# Substitutions in an antibody Fv against a DUF2190 domain-containing protein

The target was a DUF2190 domain-containing protein from Hyphomicrobiales: MDRLLIKTATAGGSIAHRRFVKFSADGTIVQASAATDLIVGVSDCPNGAVTGERADYILLGIAEIDIGGTVARGAFVTSDANGKAVAAAPASGANAVTAGQMRVSAVGGDIAEIFVHTGMMQGA

The starting Fv, numbered sequentially along each chain, was: VH: EVQLVESGGGLVQPGGSLRLSCAASGFTFSIYFMSWVRQAPGKGPEWVANIDPDGDYKHYVDSVKGRFTISRDNAKNSLYLQMNSLRAEDTAVYYCARLLLFGLRFDYWGQGTLVTVSS VL: DIQMTQSPSSLSASVGDRVTVTCRASEFIYKNLNWYQQKPGKAPKVLIYAASRLQSGVPSRFSGSGSGTDFTLTISSLQPEDFATYYCQQYDDLPWTFGQGTKLEIK

Predicted complex (target, then binder):
């Protein structure tokens, strides 16, 4: 599966390549910085983006993501403080945002494929 | 309440054309992915096409590429399927369905409209 | 294309029974699988998504499990309204495909 949906928005701050992004205003995205952020996709900005620049993001399909900590193949993931993928692990009955699922197992510092399909998940 | 109402089905000869419509209500149509899913008599469902909220990205099952066009009019809360060069194997009930991005699931379906392609 | 094969094709059961239906994918699909229920003359209704997550409004007697290629839908105590055809659907790759169905009939 390829990148099925790519959109462009205005960068509202510095966005590194291969990071989770969220809306900060209508038509404006910023790098995500917490597991509670409403992730809308993964940046596809090979040289990064700064405030006012156009920034592409993948919101459905296969993207590469920087990994923030150990994740298992097939695990649902969310953002760490740097917009990198970490396992989504909401407490029982709590809701967490997820960006989608890992295609491979990876460790912090890796670049790995994610299947992006964003939503909310409840902990078991 | 979410409602999806398909229309435009009917009997058509092979090689003919038909345009299906789907009227949406009870939700903010303009922010949802929408799809057409068809079901031939006695068979399982078959995904046909999907369209993103803005109409920028469209995907089709291979058997209909070049013949069918999905479109939407967000001002009218309407989804469309233009079907050209119809074949007997296109005979099915056609459902308008709302696609939820998380889990890529069809959470609401219309009651369907029957398309019969026969000579 | 990823083919989805369901078994059994049909099944007879009594109210109160525990019922299990299976779905096998022709390729590794992780947990990218949904289950639908369809009653005669009606559109399908999603029950389970992402292999094991219960759709809002669906009774807790429905559950899903599995990953990779082998998946199971379980009804823990069959009710009269559960007699229907059940379909699995994969979303790992386009085209998204459904199984051929399992028809659950009253015994």

All structures and binding effects described here were computed rather than measured.

## Heavy-chain F102P/L104F

In CDR-H3, F102 lay against target F76, T98 and G119–M121 and formed a backbone-to-backbone hydrogen bond with T118, while L104 touched target L60 and F115. As a result of F102P/L104F, much predicted affinity was lost. The mutant could not be placed reliably. Proline may have distorted the backbone pairing, or phenylalanine crowded its site.

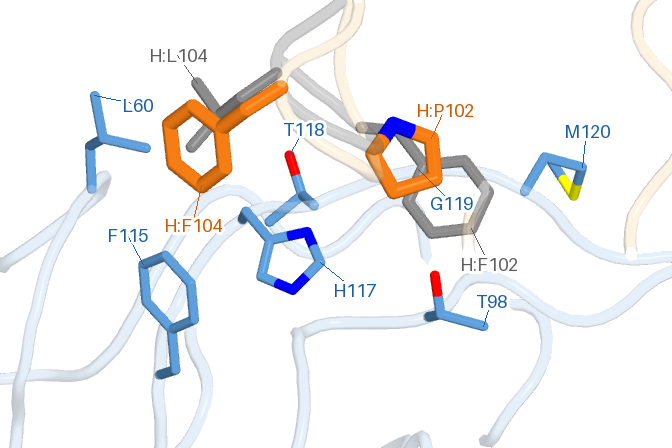
Heavy-chain F102P/L104F near target L60, F115 and T118, with old side chains gray, new ones orange and target residues blue. Dashes in these pictures mark polar contacts in a single prediction; the text follows the consensus of the predictions, so the two can differ.

## Heavy-chain F102Y/light-chain R53M

This mutant added a hydroxyl to heavy-chain F102 and replaced CDR-L2 R53, which touched target M121 and hydrogen-bonded to the Q122 backbone. The predicted outcome was a large loss of affinity. No dependable pose emerged, leaving hydroxyl burial and removal of the arginine's bond as possible causes.

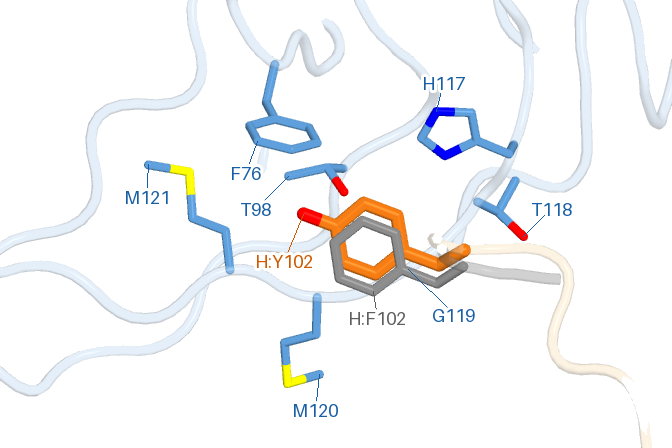
Heavy-chain F102Y near target F76, T98 and M120.

## Heavy-chain Y57T/light-chain Y91F

CDR-H2 Y57 contacted target L5 and I6, hydrogen-bonding to the latter's backbone; CDR-L3 Y91 rested against target F115 and H117. With both substitutions, the mutant was predicted to bind better than the starting design and became the current lead. T57 retained only the L5 contact, whereas F91 kept both partners. Removing a hydroxyl beside target F115 may have eased burial, although neither substitution was tested alone.

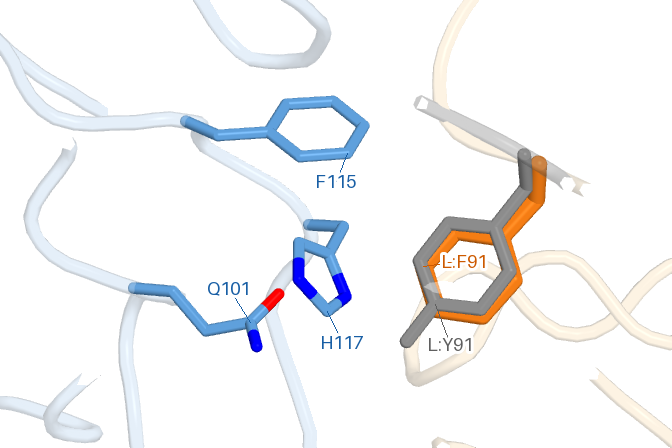
Light-chain Y91F near target Q101, F115 and H117.

## Light-chain D93S/L94V

CDR-L3 D93 and L94 touched target M1 and L4, respectively. Following D93S/L94V, computed affinity fell sharply. The shorter side chains may have reached the target's N-terminus less well, but the pose was too uncertain to tell.

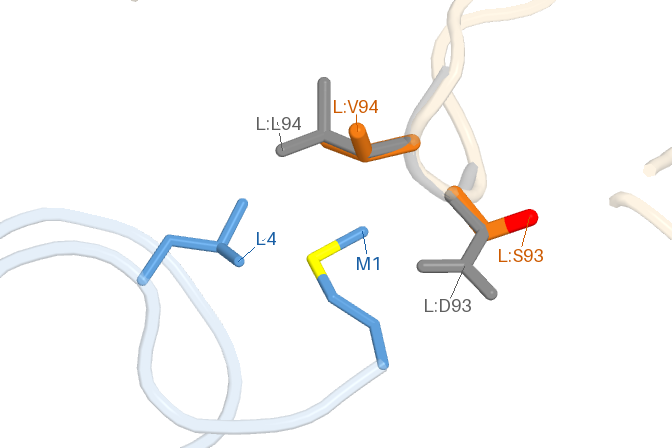
Light-chain D93S/L94V, overlaid on the earlier pose, near target M1 and L4.

## Light-chain R53Y/F91Y

Tyrosine replaced both R53, which engaged target M121 and Q122, and F91, which met target F115 and H117. The prediction was a large drop in affinity. Y53 contacted target F76 and M121 without bonding to Q122, and Y91 kept the same partners. The missing hydrogen bond or the restored hydroxyl could have been responsible.

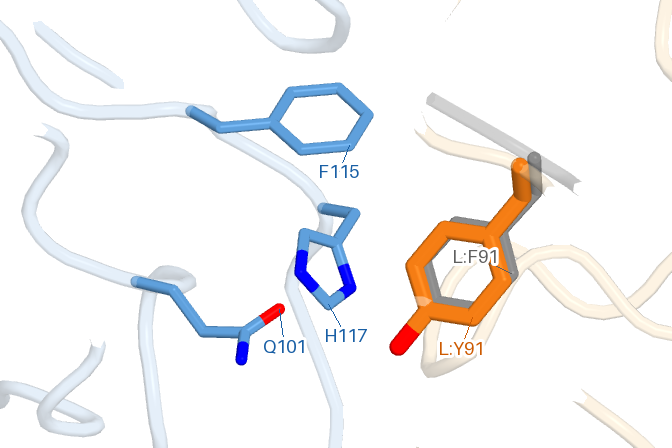
Light-chain F91Y beside target Q101, F115 and H117.

## Heavy-chain I31E/light-chain F91Y

The same reversion beside target F115 and H117 was paired with a new charge at CDR-H1 I31, which had no persistent target contact. This mutant ranked far below the current lead in predicted binding. E31 remained unengaged, while Y91 kept target F115, lost H117 and hydrogen-bonded to Q101. Two unfavorable reversions suggested a preference for phenylalanine, though each carried a second substitution.

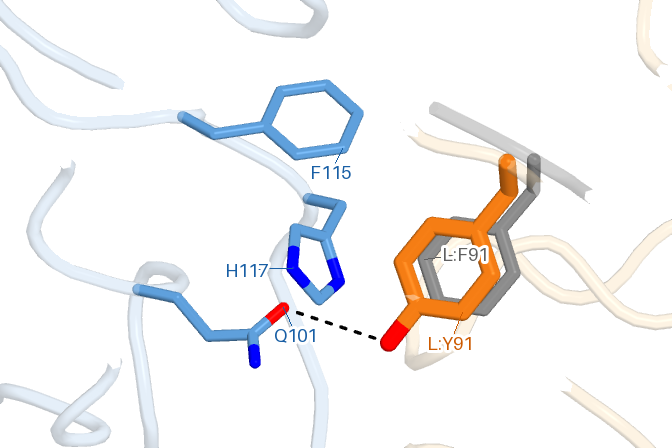
Light-chain F91Y with target Q101, F115 and H117.

## Heavy-chain F102Y/light-chain D93N

In the current lead, heavy-chain F102 contacted target F76, T98 and H117–M121, and light-chain D93 touched target M1. The two substitutions cost much of the modelled affinity. No reliable pose was found. This second result with F102Y hinted that the largely nonpolar site tolerated a hydroxyl poorly, without isolating that effect.

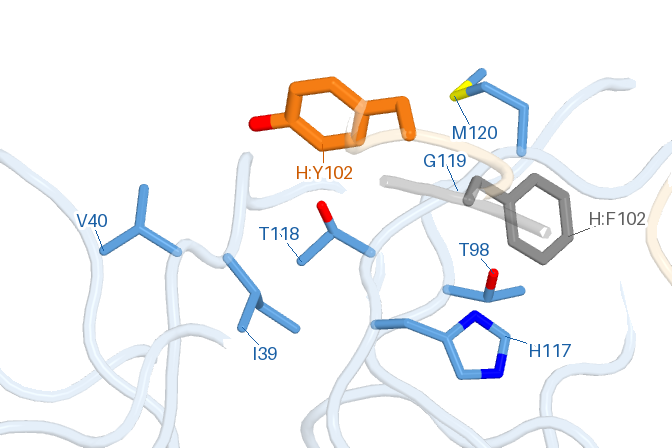
Heavy-chain F102Y near target I39, V40, T98 and M120.

## Heavy-chain F33L/D52I

CDR-H1 F33 lay against target L5 and L59, and CDR-H2 D52 formed a salt bridge with target K7. For F33L/D52I, the predicted outcome was a loss of affinity. L33 only grazed target L60, I52 met target L5, and heavy-chain L101 gained target H117. These contacts apparently did not compensate for the lost salt bridge and aromatic packing.

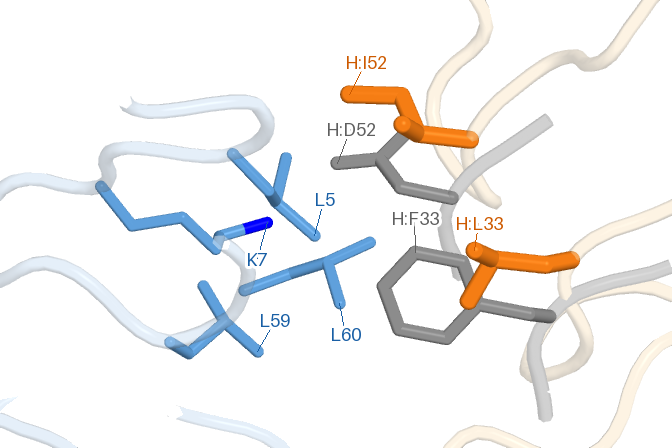
Heavy-chain F33L/D52I near target L5, K7, L59 and L60.

## Light-chain N32H/D93L

CDR-L1 N32 hydrogen-bonded to target Q101 and touched F115, while D93 met target M1. With N32H/D93L, the Fv was expected to bind far more weakly than the current lead. Its placement was uncertain, so contacts offered no explanation, although histidine may have been too bulky.

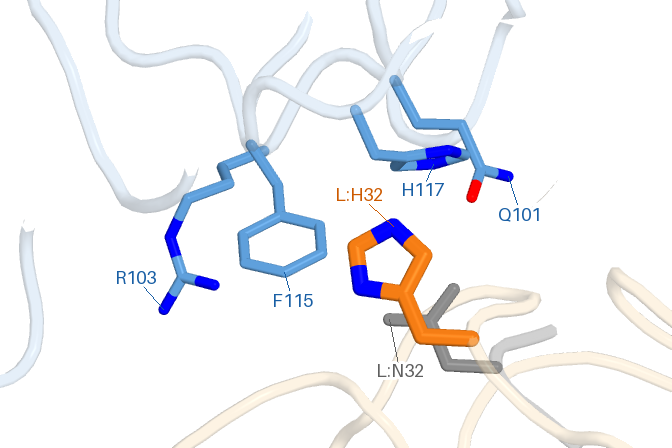
Light-chain N32H near target Q101, R103 and F115.

## Heavy-chain L104I/light-chain Y49S

Heavy-chain L104 spanned target L60 and F115; Y49, in the light-chain framework, had no lasting target contact. Their replacement greatly reduced predicted affinity. I104 kept only F115, which light-chain N32 no longer packed against. Light-chain D92 gained a backbone hydrogen bond to target R103, and light-chain W96 reached target L4. Isoleucine's branching may have fitted poorly, or Y49 may have supported the neighboring loops.

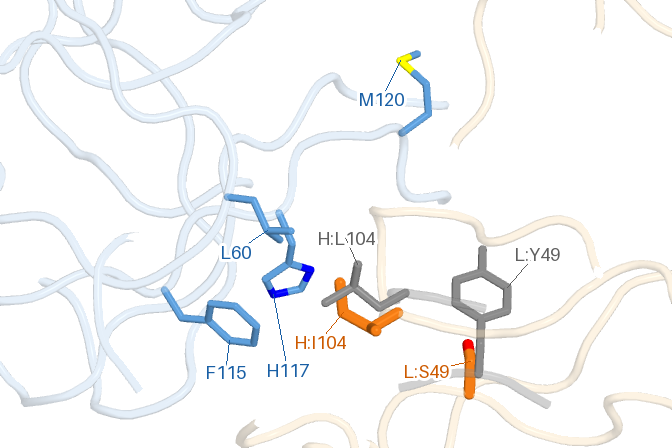
Heavy-chain L104I/light-chain Y49S near target L60, F115 and M120.

## Light-chain N32L/D92A

Nonpolar residues replaced N32, hydrogen-bonded to target Q101, and CDR-L3 D92, salt-bridged to target R103. The computed result was a large loss of affinity. L32 contacted target F115 and H117, and A92 merely brushed target M1 and F115. Heavy-chain contacts with target L4, L5 and F76 were also lost. New hydrogen bonds, from heavy-chain G103 to target T118 and light-chain Y30 to target R103, seemingly could not offset the missing polar pairs and packing.

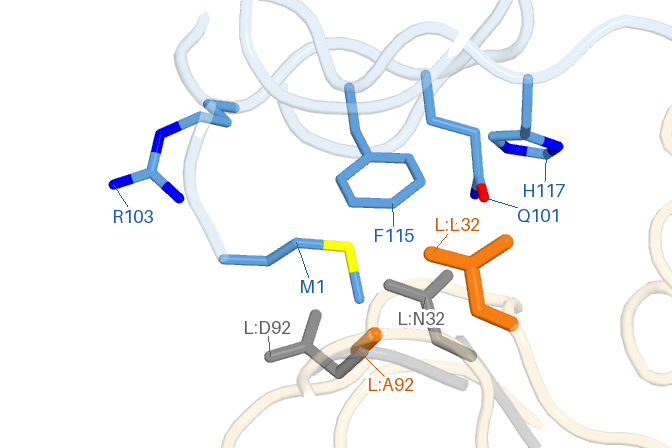
Light-chain N32L/D92A near target Q101, R103 and F115.

## Heavy-chain F33V/F102L

Smaller aliphatic residues replaced F33, which touched target L5 and L59, and F102, which engaged target F76, T98 and H117–M121. With F33V/F102L, the mutant ranked above the current lead in predicted binding and replaced it. V33 scarcely reached target L5, while L102 kept the T118 backbone bond and every partner except H117. Heavy-chain D52 gained target L5, and light-chain A50 and R53 gained target F76. The light chain lost its N32 bond to target Q101 and its D93 contact with target M1. Smaller side chains may have let the Fv settle against F76, but their contributions were not separated.

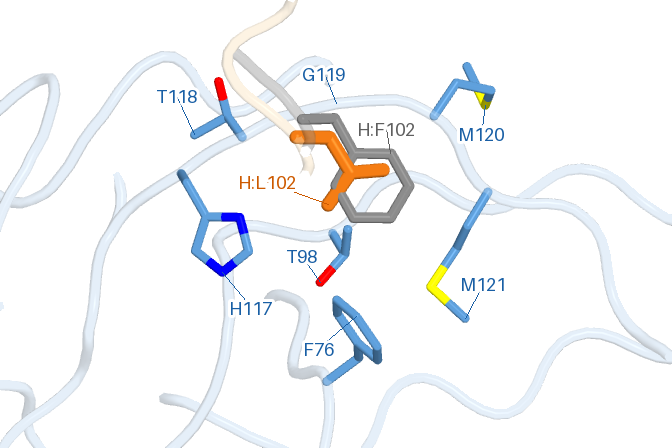
Heavy-chain F102L near target F76, T98, T118 and M120.

## Light-chain Y30Q/Y49L

CDR-L1 Y30 lay against target R73 and R103, and framework Y49 grazed target M120 and M121. As a result of Y30Q/Y49L, predicted affinity dropped steeply. No trustworthy pose was obtained. Glutamine may have lacked the flat surface that suits arginine packing, though losing Y49 could also have mattered.

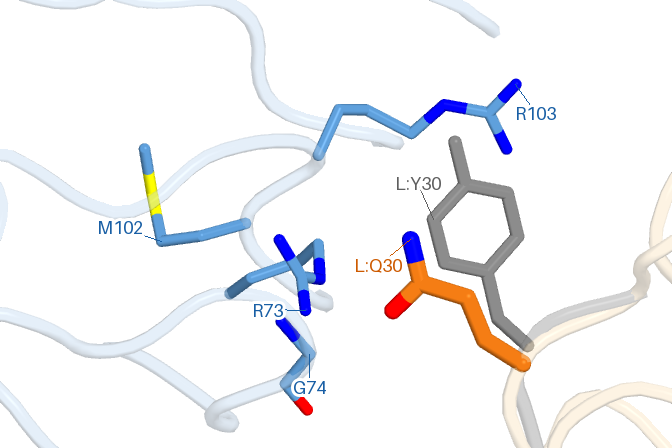
Light-chain Y30Q, overlaid on the earlier pose, near target R73 and R103.

## Heavy-chain L101V/L104D

In CDR-H3, L101 covered target L59 and L60, and L104 covered target L60 and F115. The predicted outcome of L101V/L104D was a large loss of affinity. The binding geometry was unresolved, but burying a carboxylate on this hydrophobic patch would probably be costly, and valine offered less reach.

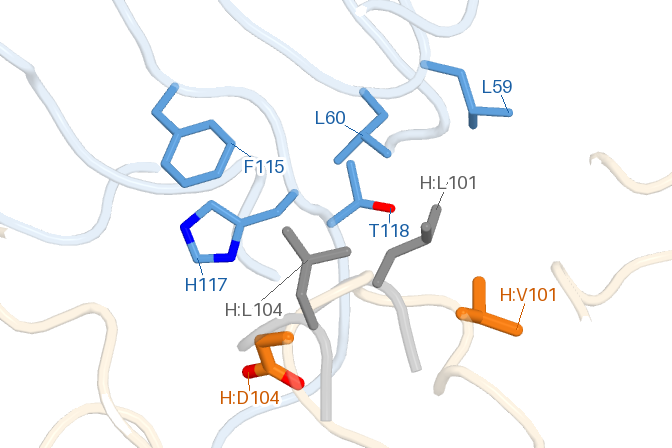
Heavy-chain L101V/L104D, overlaid on the earlier pose, near target L59, L60 and F115.

## Heavy-chain F33V/Y57T/F102L with light-chain Y91F

The best design carried these four substitutions and was predicted to bind far better than the starting Fv, in a confidently modelled pose: VH: EVQLVESGGGLVQPGGSLRLSCAASGFTFSIYVMSWVRQAPGKGPEWVANIDPDGDTKHYVDSVKGRFTISRDNAKNSLYLQMNSLRAEDTAVYYCARLLLLGLRFDYWGQGTLVTVSS VL: DIQMTQSPSSLSASVGDRVTVTCRASEFIYKNLNWYQQKPGKAPKVLIYAASRLQSGVPSRFSGSGSGTDFTLTISSLQPEDFATYYCQQFDDLPWTFGQGTKLEIK

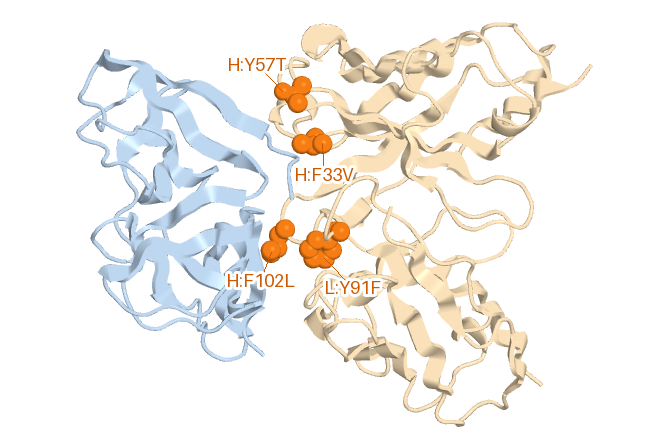
The final complex, with the target pale blue, the binder pale orange and substituted side chains as orange spheres.

The predictions favored an aliphatic CDR-H3, with heavy-chain L101 and L104 covering target L59, L60 and F115, and L102 beside target F76, T98 and G119–M121. Backbone hydrogen bonds joined heavy-chain L102 and G103 to target T118 and H117. Light-chain F91 and the compact N32 added packing against target F115.

Around this core, the favored design paired heavy-chain D52, D54 and D56 with target K7, and light-chain D92 with target R103. It kept light-chain Y30 against target R73 and R103, and light-chain R53 bonded to the target's Q122 backbone. Small side chains sufficed at heavy-chain positions 33 and 57.

Because substitutions came in pairs, individual preferences remained inferences. The predictions argued against proline or tyrosine at heavy-chain 102, replacing heavy-chain L104, restoring light-chain Y91 or removing salt bridges. Mutants altering light-chain Y49 or D93 also fared poorly, for reasons their contacts did not reveal.